Biochemist: The target is a group 1 truncated hemoglobin from unclassified Alphaproteobacteria.

Target sequence: MPNQGQTLFERIGGEFTINAVVDEFYDRVLNDDRINYFFDNISMDMQIRKLKVFLKLAFEEQKTYPSFEMRKAHAPLVERGLNDTHIDILLEHMTQTLKIHKVPLDVIEETINKIEKYRDDVLNR

Starting binder: SEKEKLKKKLKKEVTELLKNGKAKEAYKVLKKVVEKEPDFDDLRLAFIKVGRELGKHEEIAPYFPPF

Computed backbone of the complex, before any changes:
């Protein structure tokens, strides 16, 4: 039997994999003219650090979601036109990045499903 | 190295406070740390987790990423 009780964090490959995935994710995003303008005036070093921490938090098995926090963090982007199309693009970049890092498909699906649960909060709806 | 010593000291202090049920005291330490040392990622994670338990949603929100 596979290791019982392995967290999603462990199954995705731990901190080393998360760090590499986040770095490549933002490289892909910043090179995508459809969405990169949302990041024009922020420190990408801090953005990378924040996403790494957020993914660690999201991969915990707790069921509470930081709804208020995600809404507040994205409200300025919603005012600038952030919508479902941009979320779809971001999720596709994350999916492809996880594939490049050889994350198993079932782990990818679980990861994307966890991130997908924030869509309505991110879009303030 | 001085940052590493500080990080280890703070992680030990926060861990002991939380183990002794002193979540509010741990939060005060964590808040000062994340305001002054933004590159202490593990302590920033702890700040978010303790803040969520204490209902400090306004104060922790700036540490969440925009997409």
């Amino acid at each position: 039997m596979p290791n019982q009780g392995q967290t999603l964090f462990e199954r995705i490959g731990g901190e080393f994999t998360i760090n590499a995935v986040v770095d490549e994710f933002y490289d892909r995003v910043l090179n995508d003219d459809r969405i990169n303008y949302f990041f024009d005036n922020i420190s990408m070093d801090m953005q990378i650090r924040k996403l790494k921490v957020f993914l660690k938090l999201a991969f915990e098995e707790q069921k509470t979601y930081p709804s208020f926090e995600m809404r507040k963090a994205h409200a300025p982007l919603v005012e600038r036109g952030l919508n479902d199309t941009h979320i779809d693009i971001l999720l596709e970049h994350m999916t492809q990045t996880l594939k490049i890092h050889k994350v198993p498909l079932d782990v990818i699906e679980e990861t994307i499903n966890k991130i997908e649960k924030y869509r309505d909060d991110v879009l303030n709806r | 190295s001085e940052k590493e010593k500080l990080k280890k000291k703070l992680k030990k202090e926060v861990t002991e406070l939380l183990k002794n049920g002193k979540a509010k005291e741990a939060y005060k330490v964590l808040k000062k740390v994340v305001e002054k040392e933004p590159d202490f990622d593990d302590l920033r994670l702890a700040f978010i987790k303790v803040g969520r338990e204490l209902g400090k949603h306004e104060e922790i929100a700036p540490y969440f990423p925009p997409f």

Structural biologist: All structures and binding outcomes here are computed, with no affinity measurements behind them.

Biochemist: Binder L45 rests on target V53 and L57, and binder F67 on target H74, L90, I115 and V122. Can I order L45M+F67I without losing binding?

Structural biologist: No, predicted binding drops sharply. No reliable pose emerges, and either substitution could be responsible.

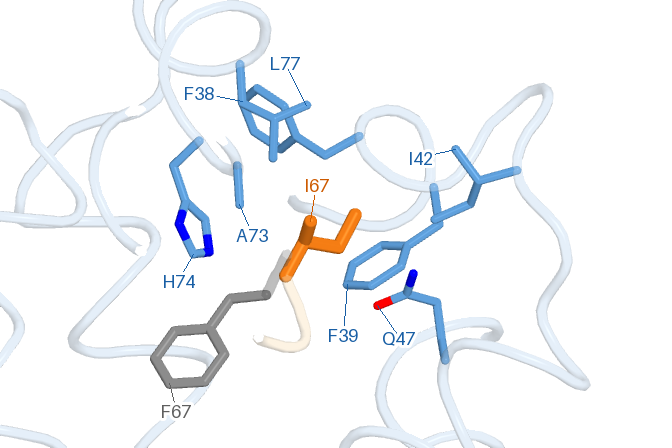
F67I near target F38, F39 and H74, with the old side chain gray, the new orange and target residues blue. Dashes in these pictures mark polar contacts in a single prediction; only those that persist from model to model count as bonds in the text.

Biochemist: Binder R44 hydrogen-bonds to target R49's backbone, and binder K49 pairs with target E60. Is R44E+K49S likely to hurt?

Structural biologist: Yes, badly: the model cannot place the binder confidently. Losing both polar links may contribute.

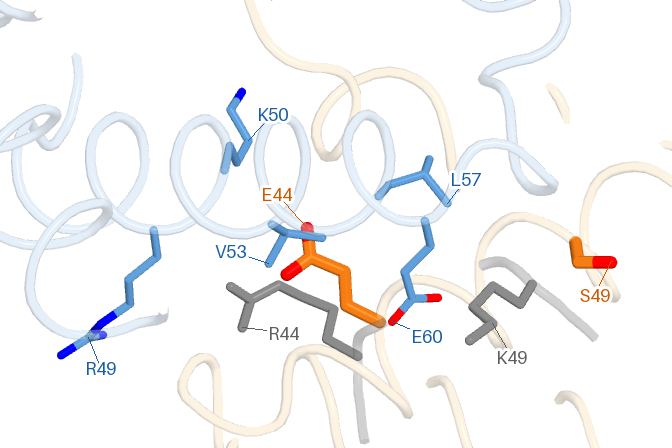
R44E+K49S with target R49, V53, L57 and E60.

Biochemist: Is F67I alone, changing that contact with target H74 and L90, better, worse or the same?

Structural biologist: Better, as predicted, and it becomes the baseline. I67 keeps a backbone hydrogen bond to target H74, adds one to Y26, and trades I115 and V122 for F38, F39, L77 and L82. A smaller, branched side chain seems to suit this hydrophobic pocket, which casts suspicion on L45M in the earlier pair.

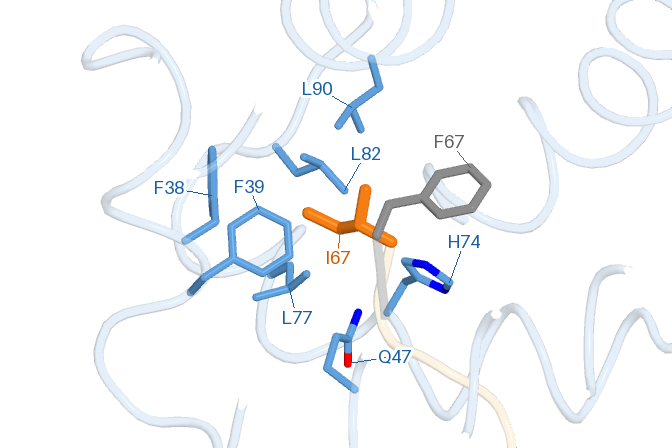
F67I among target F38, F39, H74, L77, L82 and L90.

Biochemist: Binder A61 sits against target E69 and K72. How would A61L change engagement?

Structural biologist: It weakens modelled engagement greatly. Leucine also reaches target A73, but binder K49 loses target E60, and contacts around target R49 rearrange. The extra bulk probably nudges the binder out of position.

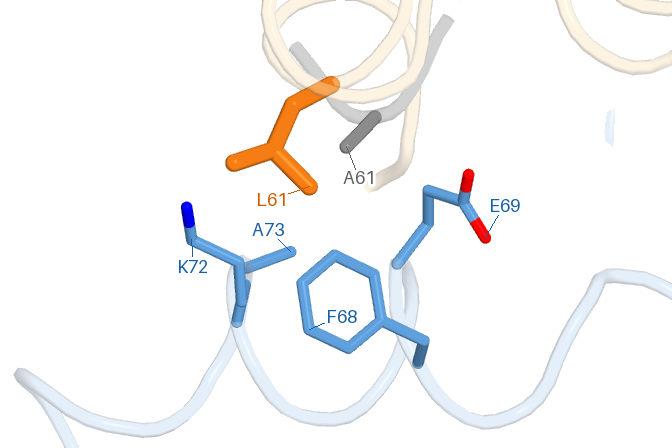
A61L beside target F68, E69, K72 and A73.

Biochemist: Binder F64 lies against target F54, L57, P66 and E69, while I67 occupies the pocket. Is F64I+I67F safe to order?

Structural biologist: No, expect much weaker binding, with no dependable pose. It undoes the gain at 67 and removes a well-packed ring, so both may contribute.

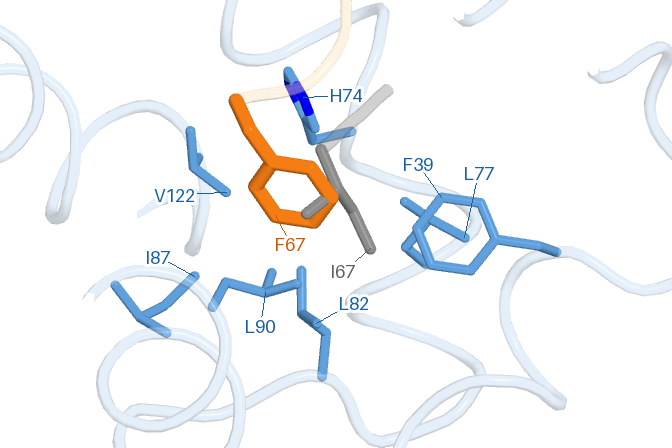
I67F near target F39, H74, L77 and L90.

Biochemist: Binder D42 forms a salt bridge with target K56, and A61 meets target E69 and K72. Would D42S+A61L hurt?

Structural biologist: Yes, the prediction is far worse and the placement uncertain. A61L is damaging alone, so this says little about D42S.

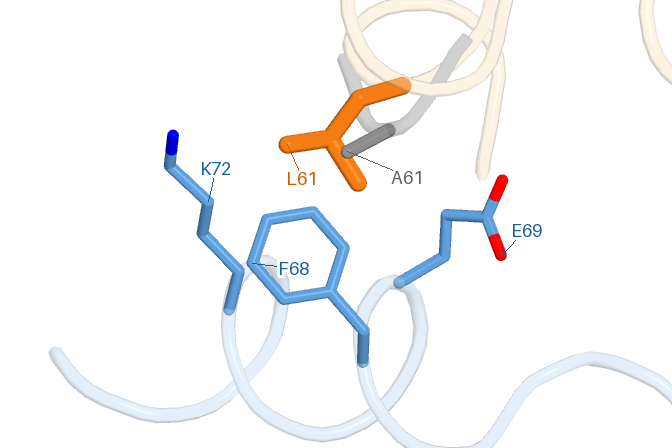
A61L with target F68, E69 and K72.

Biochemist: How does F64L+I67F compare, changing the ring against target F54 and the isoleucine by target F38 and F39?

Structural biologist: Far worse in the model. L64 touches target E69 and M70 but loses F54, L57 and P66, while F67 returns to its original contacts. Leucine may be too small to span the patch, though the reversion confounds that.

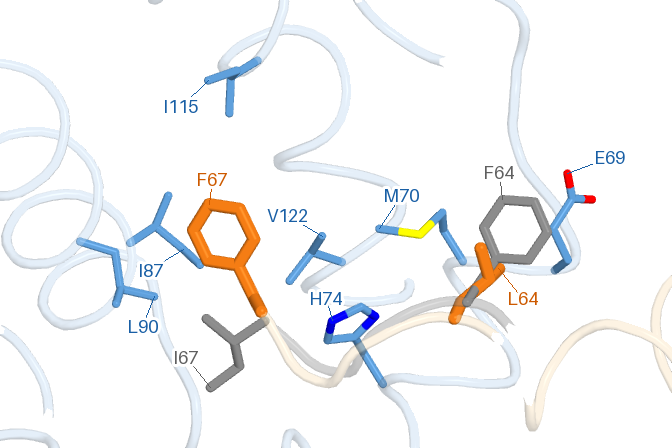
F64L+I67F with target E69, M70, H74, L90 and I115.

Biochemist: Binder P62's backbone hydrogen-bonds to target K50, and F64 covers target F54. What would P62V+F64D do to engagement?

Structural biologist: It weakens predicted engagement severely, and the pose changes. V62 lies against target M46, R49 and K50, while D64 only grazes K50 and Y65. A charge is plausibly unwelcome on the ring's largely hydrophobic site.

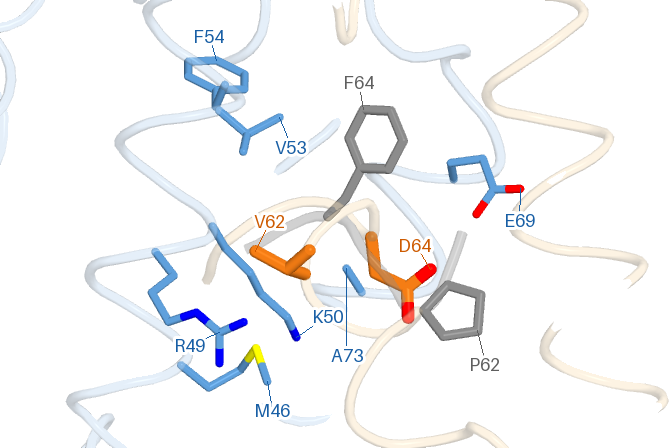
P62V+F64D near target M46, R49, K50 and F54.

Biochemist: Binder I48 just brushes target V53 and L57, and I67 contacts target L77 and L90. Can I safely order I48E+I67F?

Structural biologist: No, binding likely falls steeply, and no convincing complex forms. Beyond the reversion, a carboxylate beside those nonpolar residues could be costly.

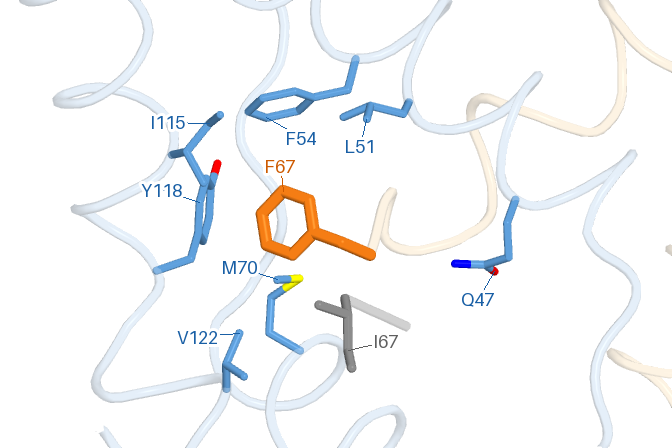
I67F with target L51, F54, M70 and I115.

Biochemist: Binder T15, in the first helix, makes no lasting target contact. Is T15S likely to hurt?

Structural biologist: No, predicted binding stays about the same, so the baseline stands. Serine also stays clear of the target. New links from binder R52 to target E69 and binder P65 to target H74 bring no evident benefit.

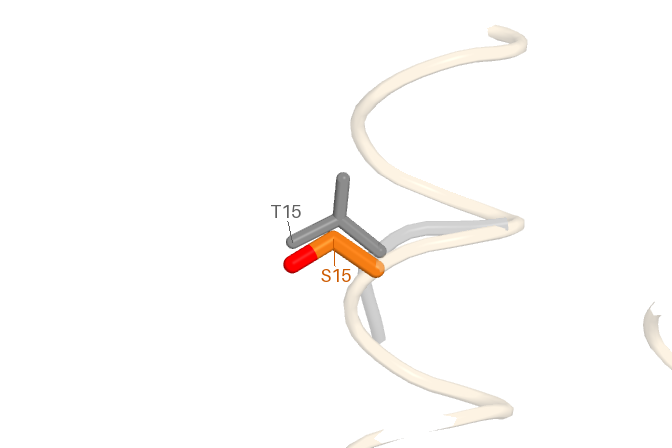
T15S, with no target residue close enough to draw.

Biochemist: Binder R52 hydrogen-bonds to target T64, and binder P65 nestles against target K50, L51 and F54. Is R52M+P65H better or worse?

Structural biologist: Much worse by prediction, without a trustworthy pose. Replacing proline might loosen the loop leading to the pocket, but neither substitution is isolated.

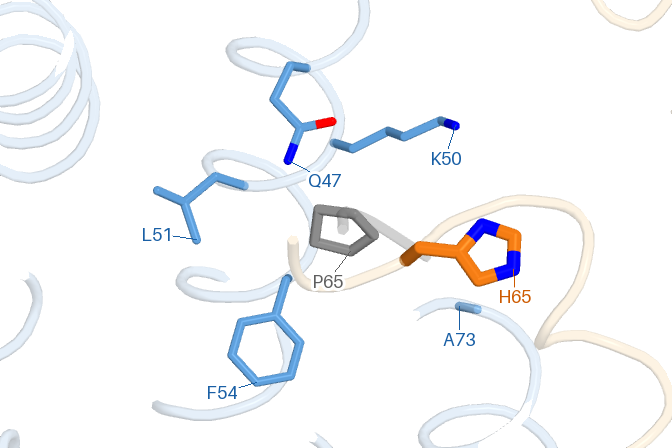
P65H near target Q47, K50, L51 and F54.

Biochemist: Binder E58 touches target F68 and pairs with target K72. How would E58Y affect engagement?

Structural biologist: It weakens computed engagement greatly. The binder adopts another pose, with Y58 against target M46 and hydrogen-bonded to R49. The lost salt bridge probably helps hold the original orientation.

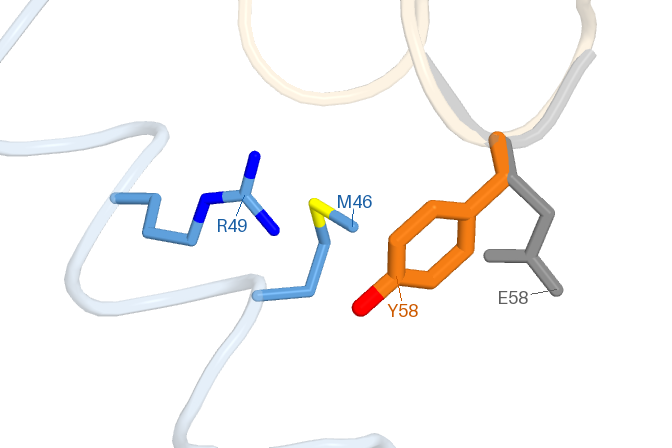
E58Y near target M46 and R49, with the old binder laid onto the new pose.

Biochemist: Binder H57 contacts target F68 and hydrogen-bonds to target E69. Can I order H57Y without worry?

Structural biologist: No, expect a large loss, with no settled pose. The longer tyrosine may be unable to reproduce histidine's fit and hydrogen bond.

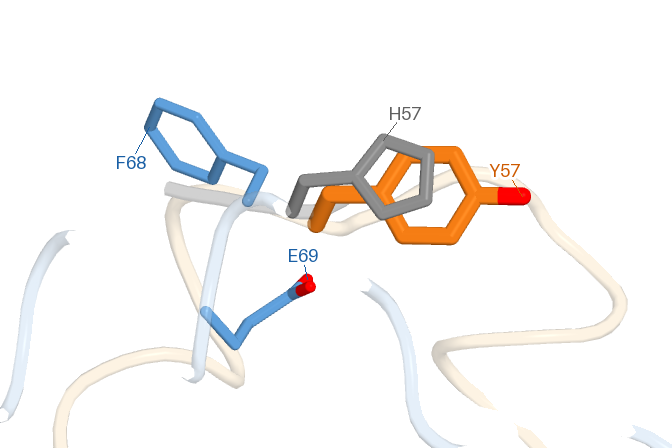
H57Y beside target F68 and E69.

Biochemist: Binder D42 pairs with target K56, and R52 contacts target T64 and P66. Would D42Y+R52M harm the interaction?

Structural biologist: Yes, heavily, and the model finds no firm placement. Both polar links are at stake, but R52M again has a partner, so blame is unclear.

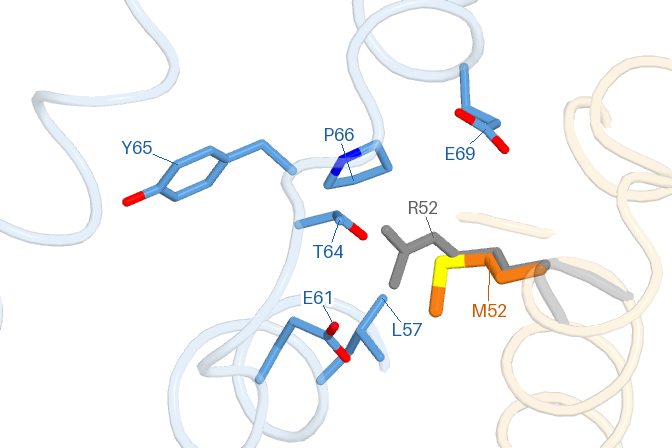
R52M near target L57, T64 and P66, with the variant laid onto the earlier design's pose.

Biochemist: Binder R44 and R52 hydrogen-bond to target R49 and T64, respectively. Where does R44A+R52L stand against the baseline?

Structural biologist: It is predicted to bind better and becomes the baseline. A44 packs against target V53, and L52 against target T64 and P66, although I67's bond to target Y26 disappears. Nonpolar packing apparently can replace the arginines' hydrogen bonds, but the credit cannot be divided.

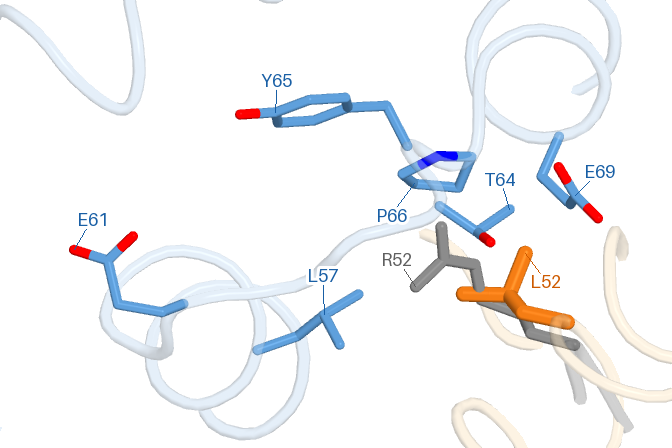
R52L with target L57, T64, Y65 and P66.

Biochemist: Binder P62 bonds to target K50, and F64's contacts now include target M70. How would P62S+F64L change engagement?

Structural biologist: Modelled engagement is far weaker, with no credible pose. Every variant replacing F64 fares badly, suggesting the ring matters, though each carries another substitution.

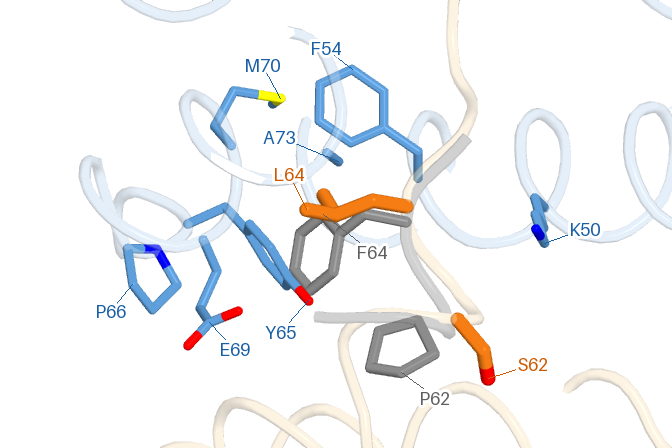
P62S+F64L near target K50, F54, P66 and M70.

Biochemist: Binder L45 covers target V53, K56 and L57, and I67 touches target H74 and L90. Is L45A+I67V a safe order?

Structural biologist: No, predicted binding plunges and the pose is unresolved. Shortening both side chains probably leaves hydrophobic sites underfilled.

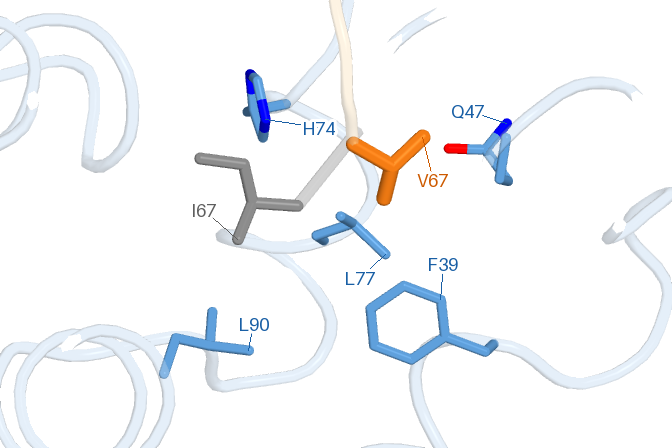
I67V among target F39, H74, L77 and L90.

Biochemist: Binder K7 has no persistent target contact, and I48 skims target V53 and L57. Will K7E+I48L hurt?

Structural biologist: No, it should help, and this becomes the baseline. L48 settles onto target V53, binder L52 reaches target L57, and binder D39 forms a salt bridge with target R49. Tighter packing is a plausible cause, although E7, still away from the target, could contribute indirectly.

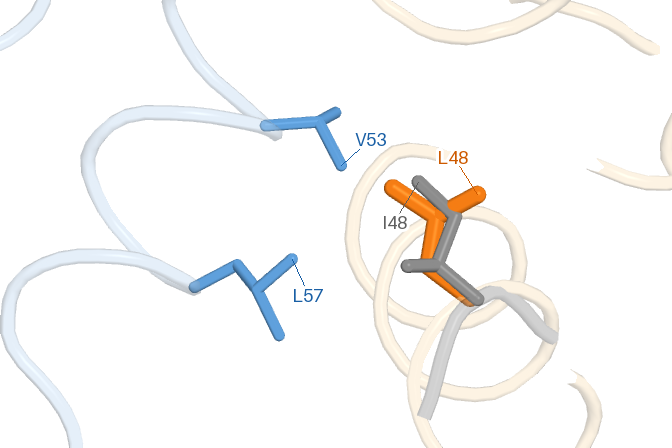
I48L beside target V53 and L57.

Biochemist: Binder L45 rests on target V53, K56 and L57, while binder Y63 scarcely meets target K50. Is L45F+Y63H better, worse or the same?

Structural biologist: Worse, the model says. F45 gains target E60 but loses V53, as does binder D41, while H63 remains marginal. The ring may fit less well than leucine, though Y63H could also matter.

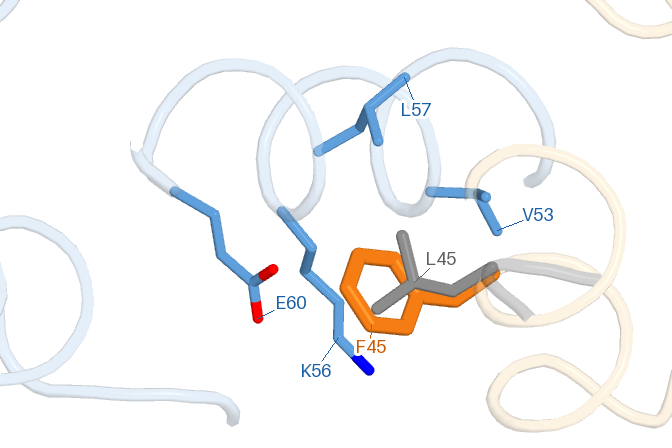
L45F with target V53, K56, L57 and E60.

Biochemist: Which design is best overall?

Structural biologist: The one carrying K7E+R44A+I48L+R52L+F67I, predicted to bind far better than the start, with a confidently modelled interface.

Its sequence: SEKEKLEKKLKKEVTELLKNGKAKEAYKVLKKVVEKEPDFDDLALAFLKVGLELGKHEEIAPYFPPI

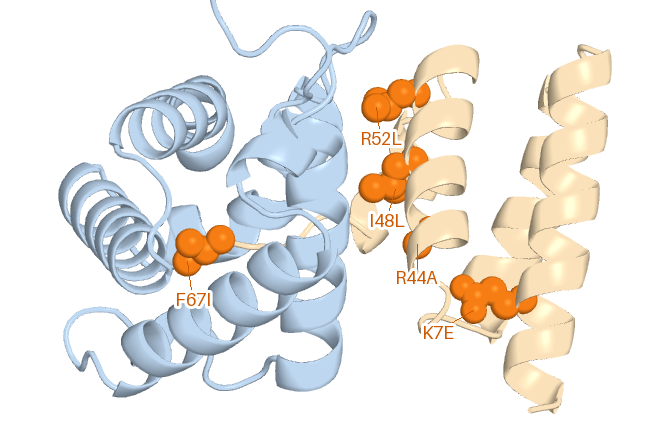
The final complex, with target pale blue, binder pale orange and side chains changed from the start as orange spheres.

Biochemist: What does this target want from a binder?

Structural biologist: The predictions favor a hydrophobic terminal loop: isoleucine at 67 in the pocket of target F38, F39, H74, L77 and L90, phenylalanine at 64 over target F54 and L57, and the neighboring prolines retained. On the binder's third helix, they favor alanine at 44 and leucines at 45, 48 and 52, covering target V53, L57 and P66. Polar partners surround this packing: binder D39 with target R49, binder K49 with target E60, binder H57 with target E69, and binder E58 with target K72.

The clearest things to avoid are leucine's bulk at 61 and tyrosine at 57 or 58. Paired substitutions also argue, less certainly, against acidic residues at 48 or 64 and against replacing L45.